# Shaping a minibinder against a Bacillaceae transcriptional regulator

We began with a 79-residue, three-helix minibinder that laid its first and third helices against the C-terminal region of its target, a transcriptional regulator from Bacillaceae. Every structure and binding outcome here was predicted by computer, and none was measured.

The target: MKLGERLKAFRKSADLTLAQLKDLTGLSVSYLSDLERGRTNPSINTLNKLAGIYKISVSALTEGIEGYGDESEETFIPPALKALKEDPDIGHSVTDNDLLSLSRISLRGKQPQTALEWKEIYLYLNRLLPSEDE

The starting binder: SFPLDDDFRFILELARPVVPEVQDAKDDEEIIDIVVEVVPEVLKELGVVIDDDDLEDIIESLLDIIEFLRRRRRRRRRR

The two are predicted to dock like this:
């Protein structure tokens, strides 16, 4: 289990929303969200605050957690998503940063399984951007 | 219809009204505050009833989408 997933589980067990946790910790909702999504690792000060709220030790909070930034979670790019760089229509405009950002998109623990699905997502999202720099 | 799971099609349709609400936000804290406020309202307008766990999953997915859009927007505007 990853630390962020464990932090989210403790928050849900305490019946707290992220907004309520912000009120208790003084930490921003964006920072708390990033911790739970595994986008950043908490400082020891932050771990102490969360452990106090969840009424456990920092040792219990981090017990059995290995590989902060595990390659399978932080740097893993699904092969279907990687294929976007080889796509004849859009591949030239897709960067490694695009792949990293897209790789975090999931719902209910699932991600798109095909290159066509990722391409549809990519094209849809690009239409949401303002067309200022064409 | 066939290439994209209904869940992902749903989240993209939510992104469409939400993205304009956060486009002028100055930092991540403001973005999240807006999303947390706006998403339940959009779901009510669509007649979608979800529990708190599903709402949090939807918000997290939207925040990842918004981060992608902000990174691409910064790359287009950096000069």
């Amino acid at each position: 289990m990853k630390l962020g997933e464990r932090l989210k589980a403790f928050r849900k067990s305490a019946d707290l929303t992220l907004a309520q946790l912000k009120d208790l910790t003084g930490l921003s909702v964006s920072y708390l969200s990033d911790l739970e999504r595994g986008r950043t690792n908490p400082s020891i000060n932050t771990l102490n605050k969360l452990a106090g709220i969840y009424k456990i030790s920092v040792s219990a909070l981090t017990e059995g957690i290995e590989g902060y930034g595990d390659e399978s979670e932080e740097t893993f790019i699904p092969p279907a998503l990687k294929a976007l760089k080889e796509d004849p229509d859009i591949g030239h405009s897709v960067t490694d940063n695009d792949l990293l950002s897209l790789s975090r998109i999931s719902l209910r623990g699932k991600q798109p399984q095909t290159a066509l699905e990722w391409k549809e997502i990519y094209l849809y999202l690009n239409r949401l951007l303002p067309s200022e720099d064409e | 219809s066939f290439p994209l799971d209904d869940d992902f099609r749903f989240i993209l349709e939510l992104a469409r009204p939400v993205v304009p609400e956060v486009q002028d936000a100055k930092d991540d804290e403001e973005i999240i505050d807006i999303v947390v406020e706006v998403v339940p309202e959009v779901l009510k307008e669509l007649g979608v009833v979800i529990d708190d766990d599903d709402l949090e999953d939807i918000i997290e997915s939207l925040l990842d989408i918004i981060e992608f859009l902000r990174r691409r927007r910064r790359r287009r505007r950096r000069r």

From the binder's third helix, Phe68 sat among target Asp98, Ser101, Leu102, Tyr122 and Leu125, with binder Ile65 and Leu69 also meeting that last leucine. Nearer the binder's N-terminus, Leu4 and Leu12 leaned on the target helix carrying Ile121, while Phe8 lay along the target loop from Ser106 to Pro112. Salt bridges also reached the target's N-terminal region.

Each mutant carried substitutions in the binder and was compared with its parent, the best design so far, which we called the current lead.

## Glu56Pro, Ser61Arg and Glu67Lys

In the third helix, Glu56 had paired with target Arg11, Ser61 had hydrogen-bonded to the backbone of target Ser106, and Glu67 had no regular partner. The mutant underperformed the start in silico. The binder shifted, bringing Pro56, Arg61 and Lys67 to target Ile56, Leu107 and Glu63, respectively. Arginine may have been too bulky where serine had bonded close to the loop.

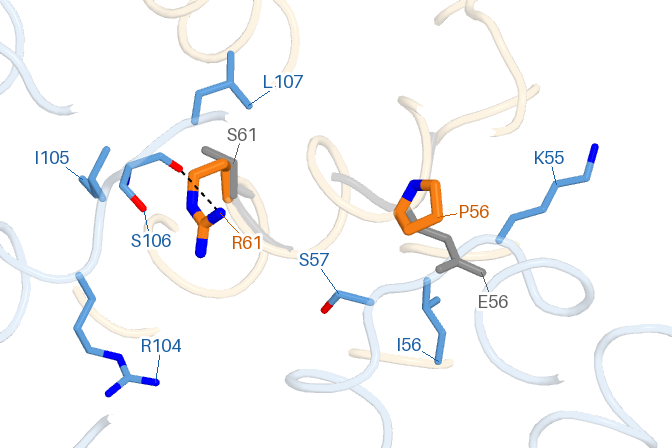
Glu56Pro and Ser61Arg near target Ile56, Ser106 and Leu107, with old side chains gray, new ones orange and target residues blue. In every panel, a dashed line is a polar contact in that particular model; the text follows the consensus of the predictions, so the two can differ.

## Pro3Asn and Glu56Pro

Pro3, in the binder's opening loop, had grazed the target around Glu117, and Glu56 had its salt bridge to target Arg11. This pair outperformed the start in silico and became the current lead. Asn3 stayed peripheral, Pro56 met target Tyr31, and binder Asp28 reached target Asn45 and Asn48, although binder Asp7 lost target Arg108. Proline might have favored this seating by reshaping the early third helix, but neither substitution was tested alone.

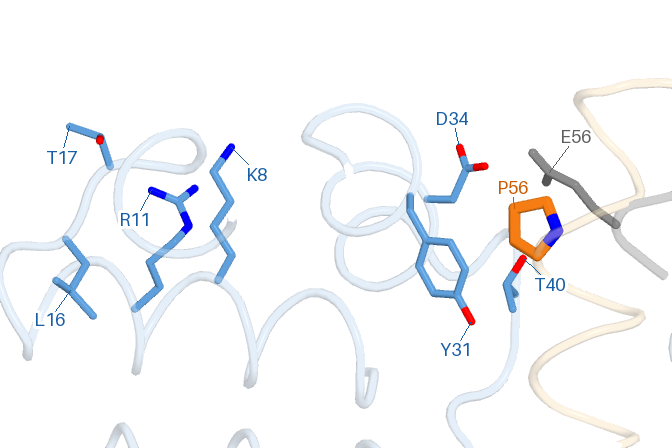
Glu56Pro with target Arg11 and Tyr31.

## Arg16Ala, Asp64Ala and Leu69Met

Arg16, in the first helix, had rested on target Tyr124 and Leu128. In the third, Asp64 had paired with target Arg104, and Leu69 had touched target Leu125, Leu128 and Leu129. In silico, the mutant roughly matched the current lead, which stayed. Met69 kept the same leucines, and Ala64 still touched target Arg104. The pose moved away from target Asn45 and restored binder Asp7's salt bridge, so gains and losses may have cancelled.

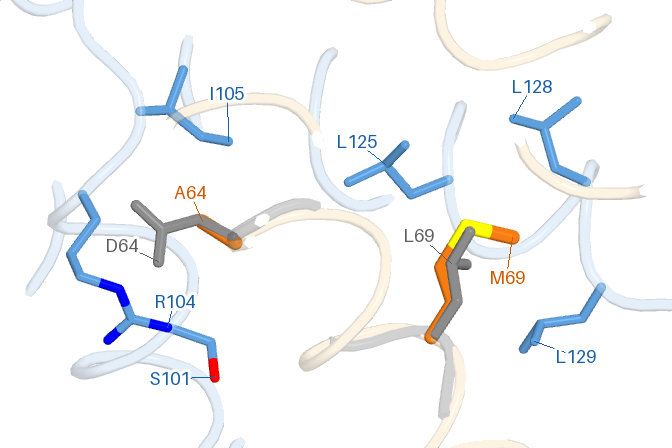
Asp64Ala and Leu69Met with target Arg104, Leu125, Leu128 and Leu129.

## Arg16Lys, Asp57Glu and Glu60Met

Arg16 had touched target Tyr124 and Leu128, Asp57 had bonded to the backbone of target Arg108, and Glu60 had hydrogen-bonded to target Tyr31, Ser43 and Thr46. The combination underperformed in silico. In a shifted pose, Lys16 kept only target Leu128, Glu57 added a bond to target Gly109, and Met60 moved to target Arg6 and Phe10. Methionine could not reproduce the polar network, though the cause of the decline remained uncertain.

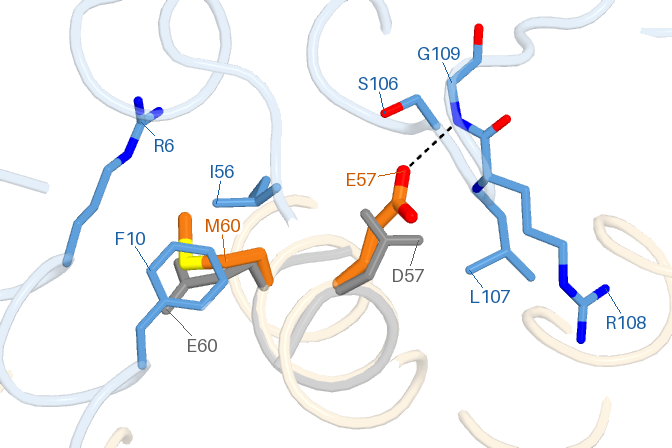
Glu60Met and Asp57Glu with target Arg6, Phe10, Arg108 and Gly109.

## Asp28Glu and Asp57Glu

What happened when two acids each grew by one carbon? Asp28, in the second helix, had bonded to target Asn45 and Asn48, and Asp57 to the backbone of target Arg108. The mutant underperformed the current lead in silico. Glu28 found no lasting partner, and Glu57 only skimmed the loop. Charge was unchanged, so the longer side chains perhaps fitted this particular pose less well.

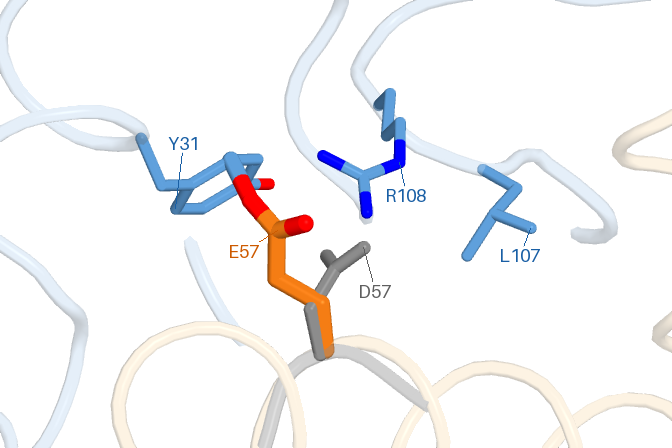
Asp57Glu with target Tyr31, Leu107 and Arg108.

## Asp54Asn and Phe68Arg

Asp54, early in the third helix, had formed salt bridges with target Arg39 and Arg108, while Phe68 had nestled against target Leu102, Tyr122 and Leu125. This mutant underperformed by a wide margin in silico, and no reliable pose emerged. Putting a charge into a largely hydrophobic site was a likely cause, and neutralizing Asp54 may have added to it.

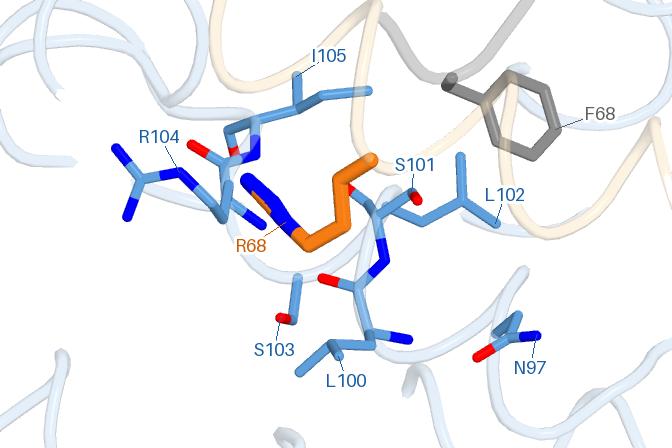
Phe68Arg overlaid on the earlier pose, near target Ser101, Leu102 and Ile105.

## Asn3Val, Leu63Tyr and Phe68Ser

Asn3 had brushed target Glu117 and Glu120, Leu63 had rested on target Asn45, and Phe68 had occupied its hydrophobic site. In silico, the result heavily underperformed the current lead. The binder moved, Val3 met target Leu116 and Glu117, Tyr63 had no partner, and Ser68 reached only target Ser101. Small, polar serine probably left the ring's site unfilled.

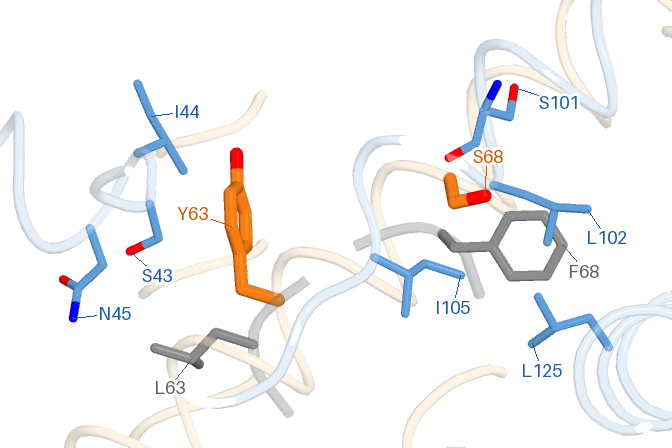
Phe68Ser and Leu63Tyr with target Asn45, Ser101, Leu102 and Leu125.

## Leu4Phe, Asp57Leu and Arg70Gln

Leu4 had fitted against target Glu117, Glu120 and Ile121, Asp57 had held the target loop at Leu107 and Arg108, and Arg70 had no persistent contact. Together the substitutions underperformed in silico. Phe4 retained only target Glu117, Leu57 turned to target Tyr31, and Gln70 stayed free. The ring may have fitted poorly at position 4, and leucine's side chain could not replace Asp57's hydrogen bond.

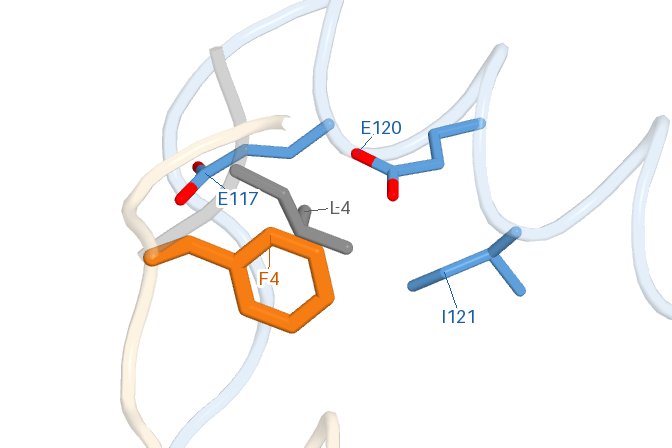
Leu4Phe with target Glu117, Glu120 and Ile121.

## Leu63Ala, Phe68Val and Arg71Gln

Along the third helix, Leu63 had touched target Asn45, Phe68 had reached target Leu102, Tyr122 and Leu125, and Arg71 had grazed target Ser101. The mutant underperformed sharply in silico. Ala63 lost contact, Gln71 remained marginal, and Val68 met only target Ser101, while binder Leu12 slipped off target Leu125. Valine is hydrophobic but short, which suggested that position 68 needed reach as well.

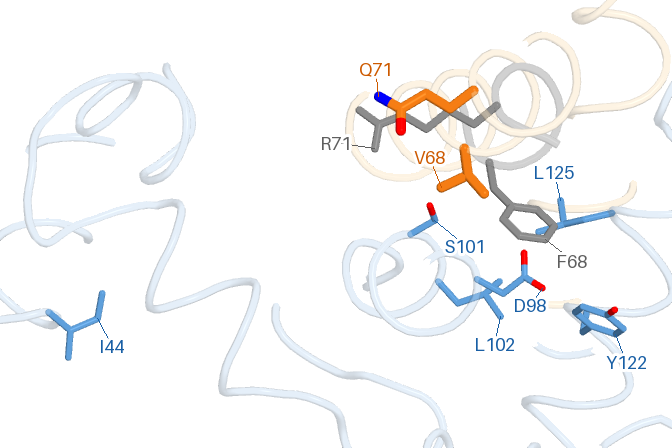
Phe68Val and Arg71Gln with target Ser101, Leu102, Tyr122 and Leu125.

## Glu60Asp, Asp64Thr and Leu69Met

Glu60 had bonded to target Tyr31, Ser43 and Thr46, Asp64 had paired with target Arg104, and Leu69 had lain among the target's leucines. In silico, this set greatly underperformed the current lead. Asp60 lost the whole network, Thr64 touched target Arg104 and Ile105 without a salt bridge, and Met69 kept its neighbors. Losing polar contacts without compensation may have mattered, though it did not fully explain so large a drop.

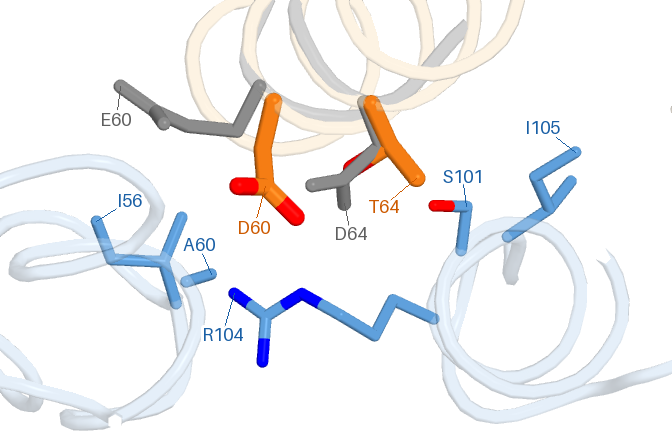
Glu60Asp and Asp64Thr with target Ile56, Ala60, Arg104 and Ile105.

## Asp53Glu and Arg76Tyr

At opposite ends of the third helix, Asp53 had made a backbone hydrogen bond with target Arg39, and Arg76 had leaned on target Leu129. The mutant came out about level in silico and was not carried forward. Glu53 had no stable partner, and Tyr76 only brushed target Glu132. The original contacts apparently contributed little in this pose.

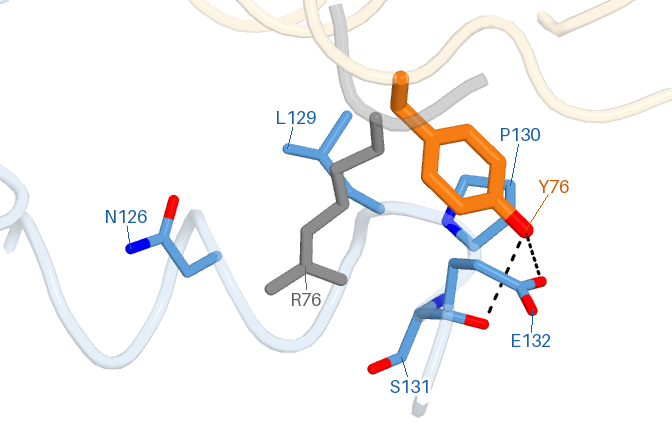
Arg76Tyr with target Leu129, Pro130 and Glu132.

## Ile58Leu, Glu60Ile and Asp64Ala

Ile58 had skimmed target Leu107, Glu60 had held its network around target Ser43, and Asp64 had paired with target Arg104. The mutant outperformed the current lead in silico and replaced it.

Leu58 and Ile60 made only glancing contacts, and Ala64 rested on target Arg104. The binder resettled, giving up contacts with target Tyr31 and Asn48 as binder Asp7 paired with target Arg108 and binder Ile11 met target Leu107. Shedding two acids may have eased this seating, and alanine favors a helix more than aspartate does. However, those gains had also appeared in the Glu60Met mutant, so contacts alone did not explain the improvement.

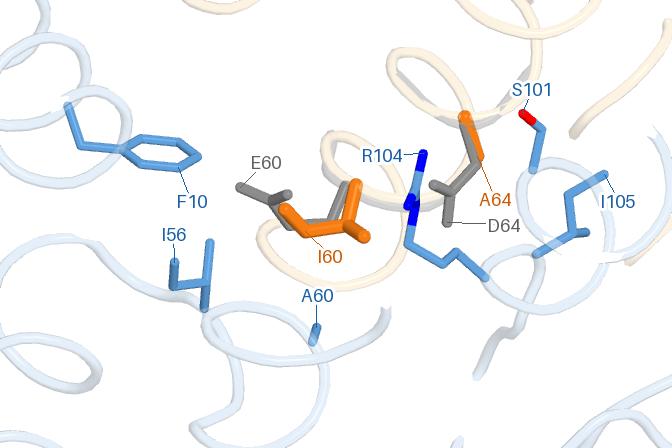
Glu60Ile and Asp64Ala with target Ser101, Arg104 and Ile105.

## Leu58Ala and Glu67Gln

In the current lead, Leu58 had lightly touched target Leu107, and Glu67 had acquired a salt bridge with target Arg104. Their replacements underperformed in silico. The pose shifted, Ala58 remained marginal, and Gln67 hydrogen-bonded to target Ser101 instead. The lost charge pair was one plausible cost, and poorer packing within the binder around alanine was another.

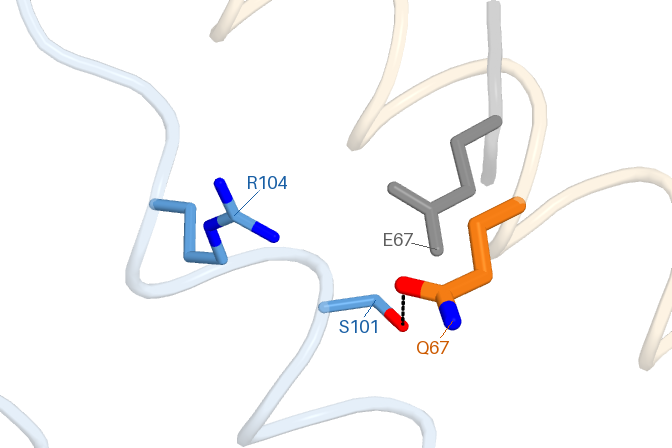
Glu67Gln with target Ser101 and Arg104.

## Phe8Gln, Leu58Ala and Phe68Met

Phe8 had lain along target Ser106, Lys110, Gln111 and Pro112, Leu58 had grazed target Leu107, and Phe68 had sat beside target Leu102 and Tyr122. In silico, the mutant underperformed severely. It could not be placed with confidence, so we had no new contacts to inspect. Removing both rings probably weakened two anchors at once.

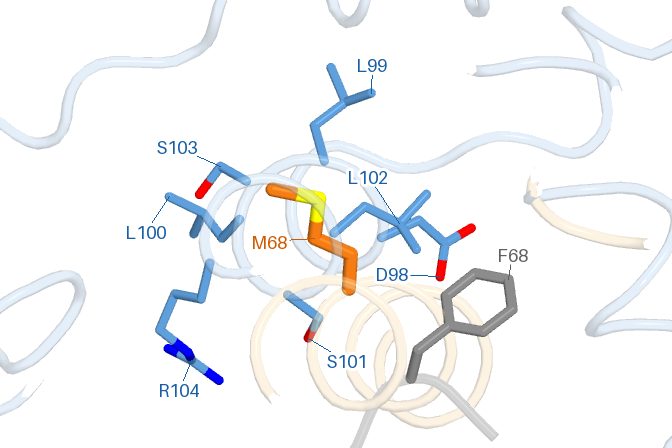
Phe68Met overlaid on the earlier pose, near target Asp98, Ser101 and Leu102.

## Asp54Ala, Ala64Ser and Arg76Tyr

Asp54 had paired with target Arg108, Ala64 had touched target Arg104, and Arg76 had met target Leu129 while pairing with target Glu134. This mutant underperformed the current lead in silico. In the altered pose, Ser64 kept its neighbor, Ala54 scarcely reached the loop, and Tyr76 lost contact. Giving up salt bridges at both ends of the helix was a likely reason.

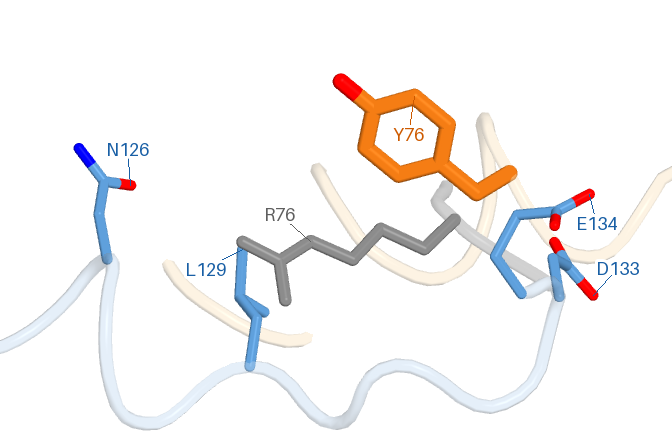
Arg76Tyr with target Leu129, Asp133 and Glu134.

## Phe2Arg, Glu29Tyr and Asp57Glu

Phe2, in the opening loop, had touched target Leu116, Glu29 in the second helix had no regular partner, and Asp57 had rested on target Leu107. In silico, the mutant outperformed the current lead, and all three substitutions were carried forward.

Neither Arg2 nor Tyr29 held the target. With a shift in pose, however, Glu57 hydrogen-bonded to target Ser106 and to the backbone of target Leu107, Arg108 and Gly109. A carboxylate suits a loop's exposed backbone NH groups, and the extra carbon may have brought it within reach. Asp57Glu had appeared in two underperforming mutants, so any benefit seemed to depend on the pose or the accompanying substitutions.

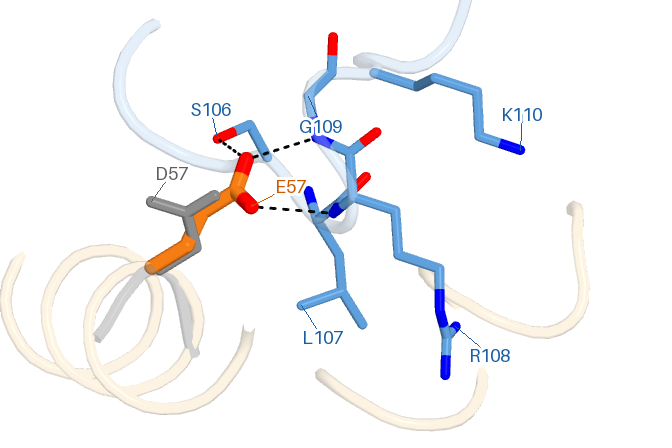
Asp57Glu with the target loop from Ser106 to Lys110.

## Asp28Glu, Phe68Met and Leu69Met

Asp28 by now had no lasting contact, whereas Phe68 and Leu69 had covered the hydrophobic surface around target Leu125. The mutant underperformed steeply in silico and gave no dependable pose. Since Leu69Met had been tolerated in an earlier combination, suspicion fell on position 68, where flexible methionine was probably a poor substitute for a flat ring.

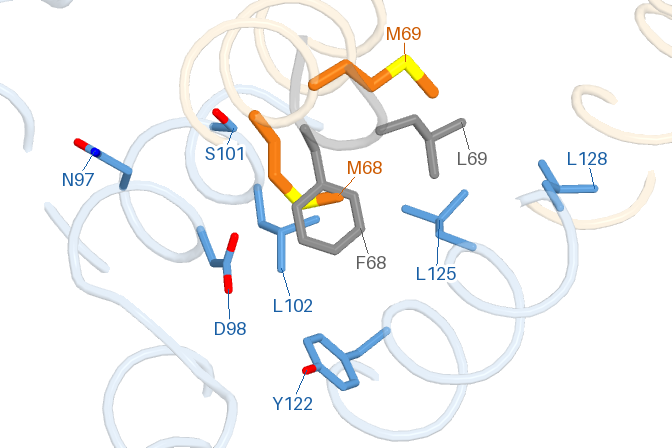
Phe68Met and Leu69Met overlaid on the earlier pose, near target Leu102, Tyr122, Leu125 and Leu128.

## Asp54Asn, Leu58Pro and Leu63His

Asp54 had paired with target Arg108, Leu58 had brushed target Leu107, and Leu63 had been free of the target. By a large margin, this mutant underperformed in silico, and its placement was uncertain. Proline lacks the backbone NH that a helix uses, so it may have disrupted the third helix here, further in than Pro56. Losing Asp54's charge could also have hurt.

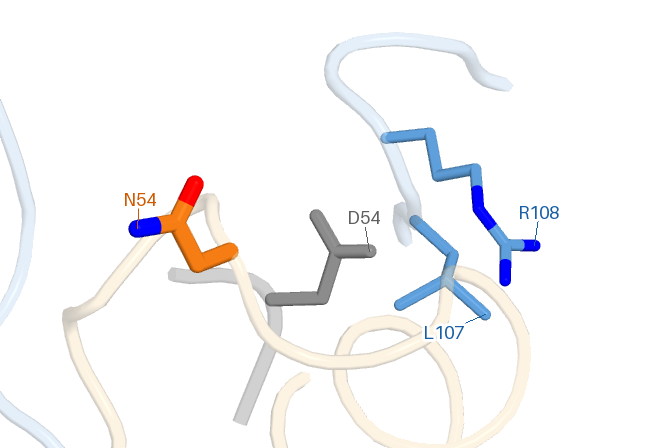
Asp54Asn overlaid on the earlier pose, near target Leu107 and Arg108.

## Asp5Arg, Arg71Val and Arg73Ile

Asp5 had bonded through its backbone to target Glu117, Arg71 had touched target Asn97, and Arg73 had grazed target Leu129. The mutant greatly underperformed the current lead in silico. Ile73 settled on target Leu129 and Pro130, but Val71 lost contact, Arg5 only skimmed the surface, and binder Leu4 left target Glu117, Glu120 and Ile121. Aspartate often caps the start of a helix, so replacing Asp5 may have unsettled this segment, despite the nearby target acids.

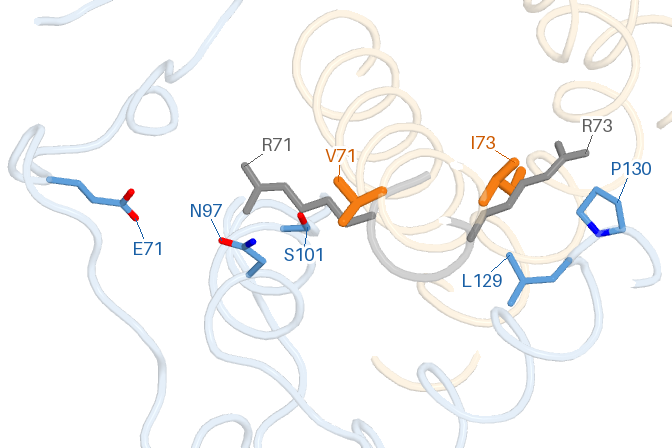
Arg73Ile and Arg71Val with target Asn97, Leu129 and Pro130.

## The substitutions carried forward

The best design overall combined Phe2Arg, Pro3Asn, Glu29Tyr, Glu56Pro, Asp57Glu, Ile58Leu, Glu60Ile and Asp64Ala. It far outperformed the start in silico, with a confidently predicted interface.

Its sequence: SRNLDDDFRFILELARPVVPEVQDAKDDYEIIDIVVEVVPEVLKELGVVIDDDDLPELIISLLAIIEFLRRRRRRRRRR

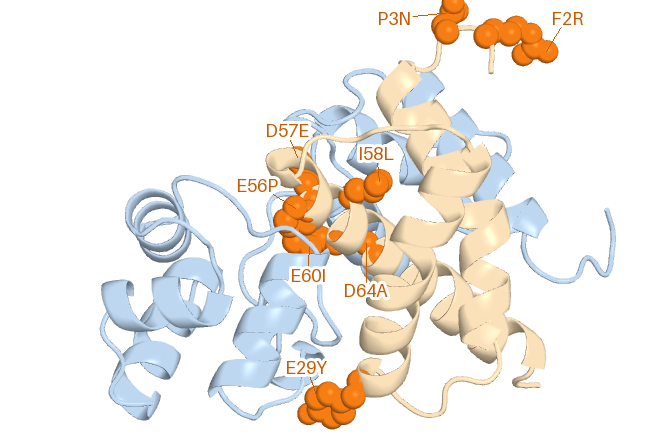
The final complex, with the target pale blue, the binder pale orange and side chains that differed from the start as orange spheres.

So what did this target want? The predictions favored a large aromatic side chain at binder position 68, against target Leu102, Tyr122 and Leu125. Every mutant lacking Phe68 fell far behind, although each carried other substitutions too. Aliphatic side chains at binder positions 4, 12, 65 and 69 covered the target helix around Ile121, Leu125 and Leu128.

Along the target loop from Ser106 to Pro112, the favored binder offered Phe8 and Ile11 for packing, a small hydrogen-bonding Ser61, and Glu57 reaching the backbone. Complementary charges lined the edges: binder Asp7 and Asp54 with target Arg108, binder Glu67 with target Arg104, and binder Arg72 and Arg75 with target Asp98. Acids at binder positions 60 and 64 were dispensable in the final pose, as were contacts with the target's N-terminal region.

The predictions argued most clearly against small, charged or flexible replacements for binder Phe68. More tentatively, they disfavored neutralizing binder Asp54 or Glu67, enlarging Leu4 or Ser61, reversing Asp5's charge, or putting proline at position 58.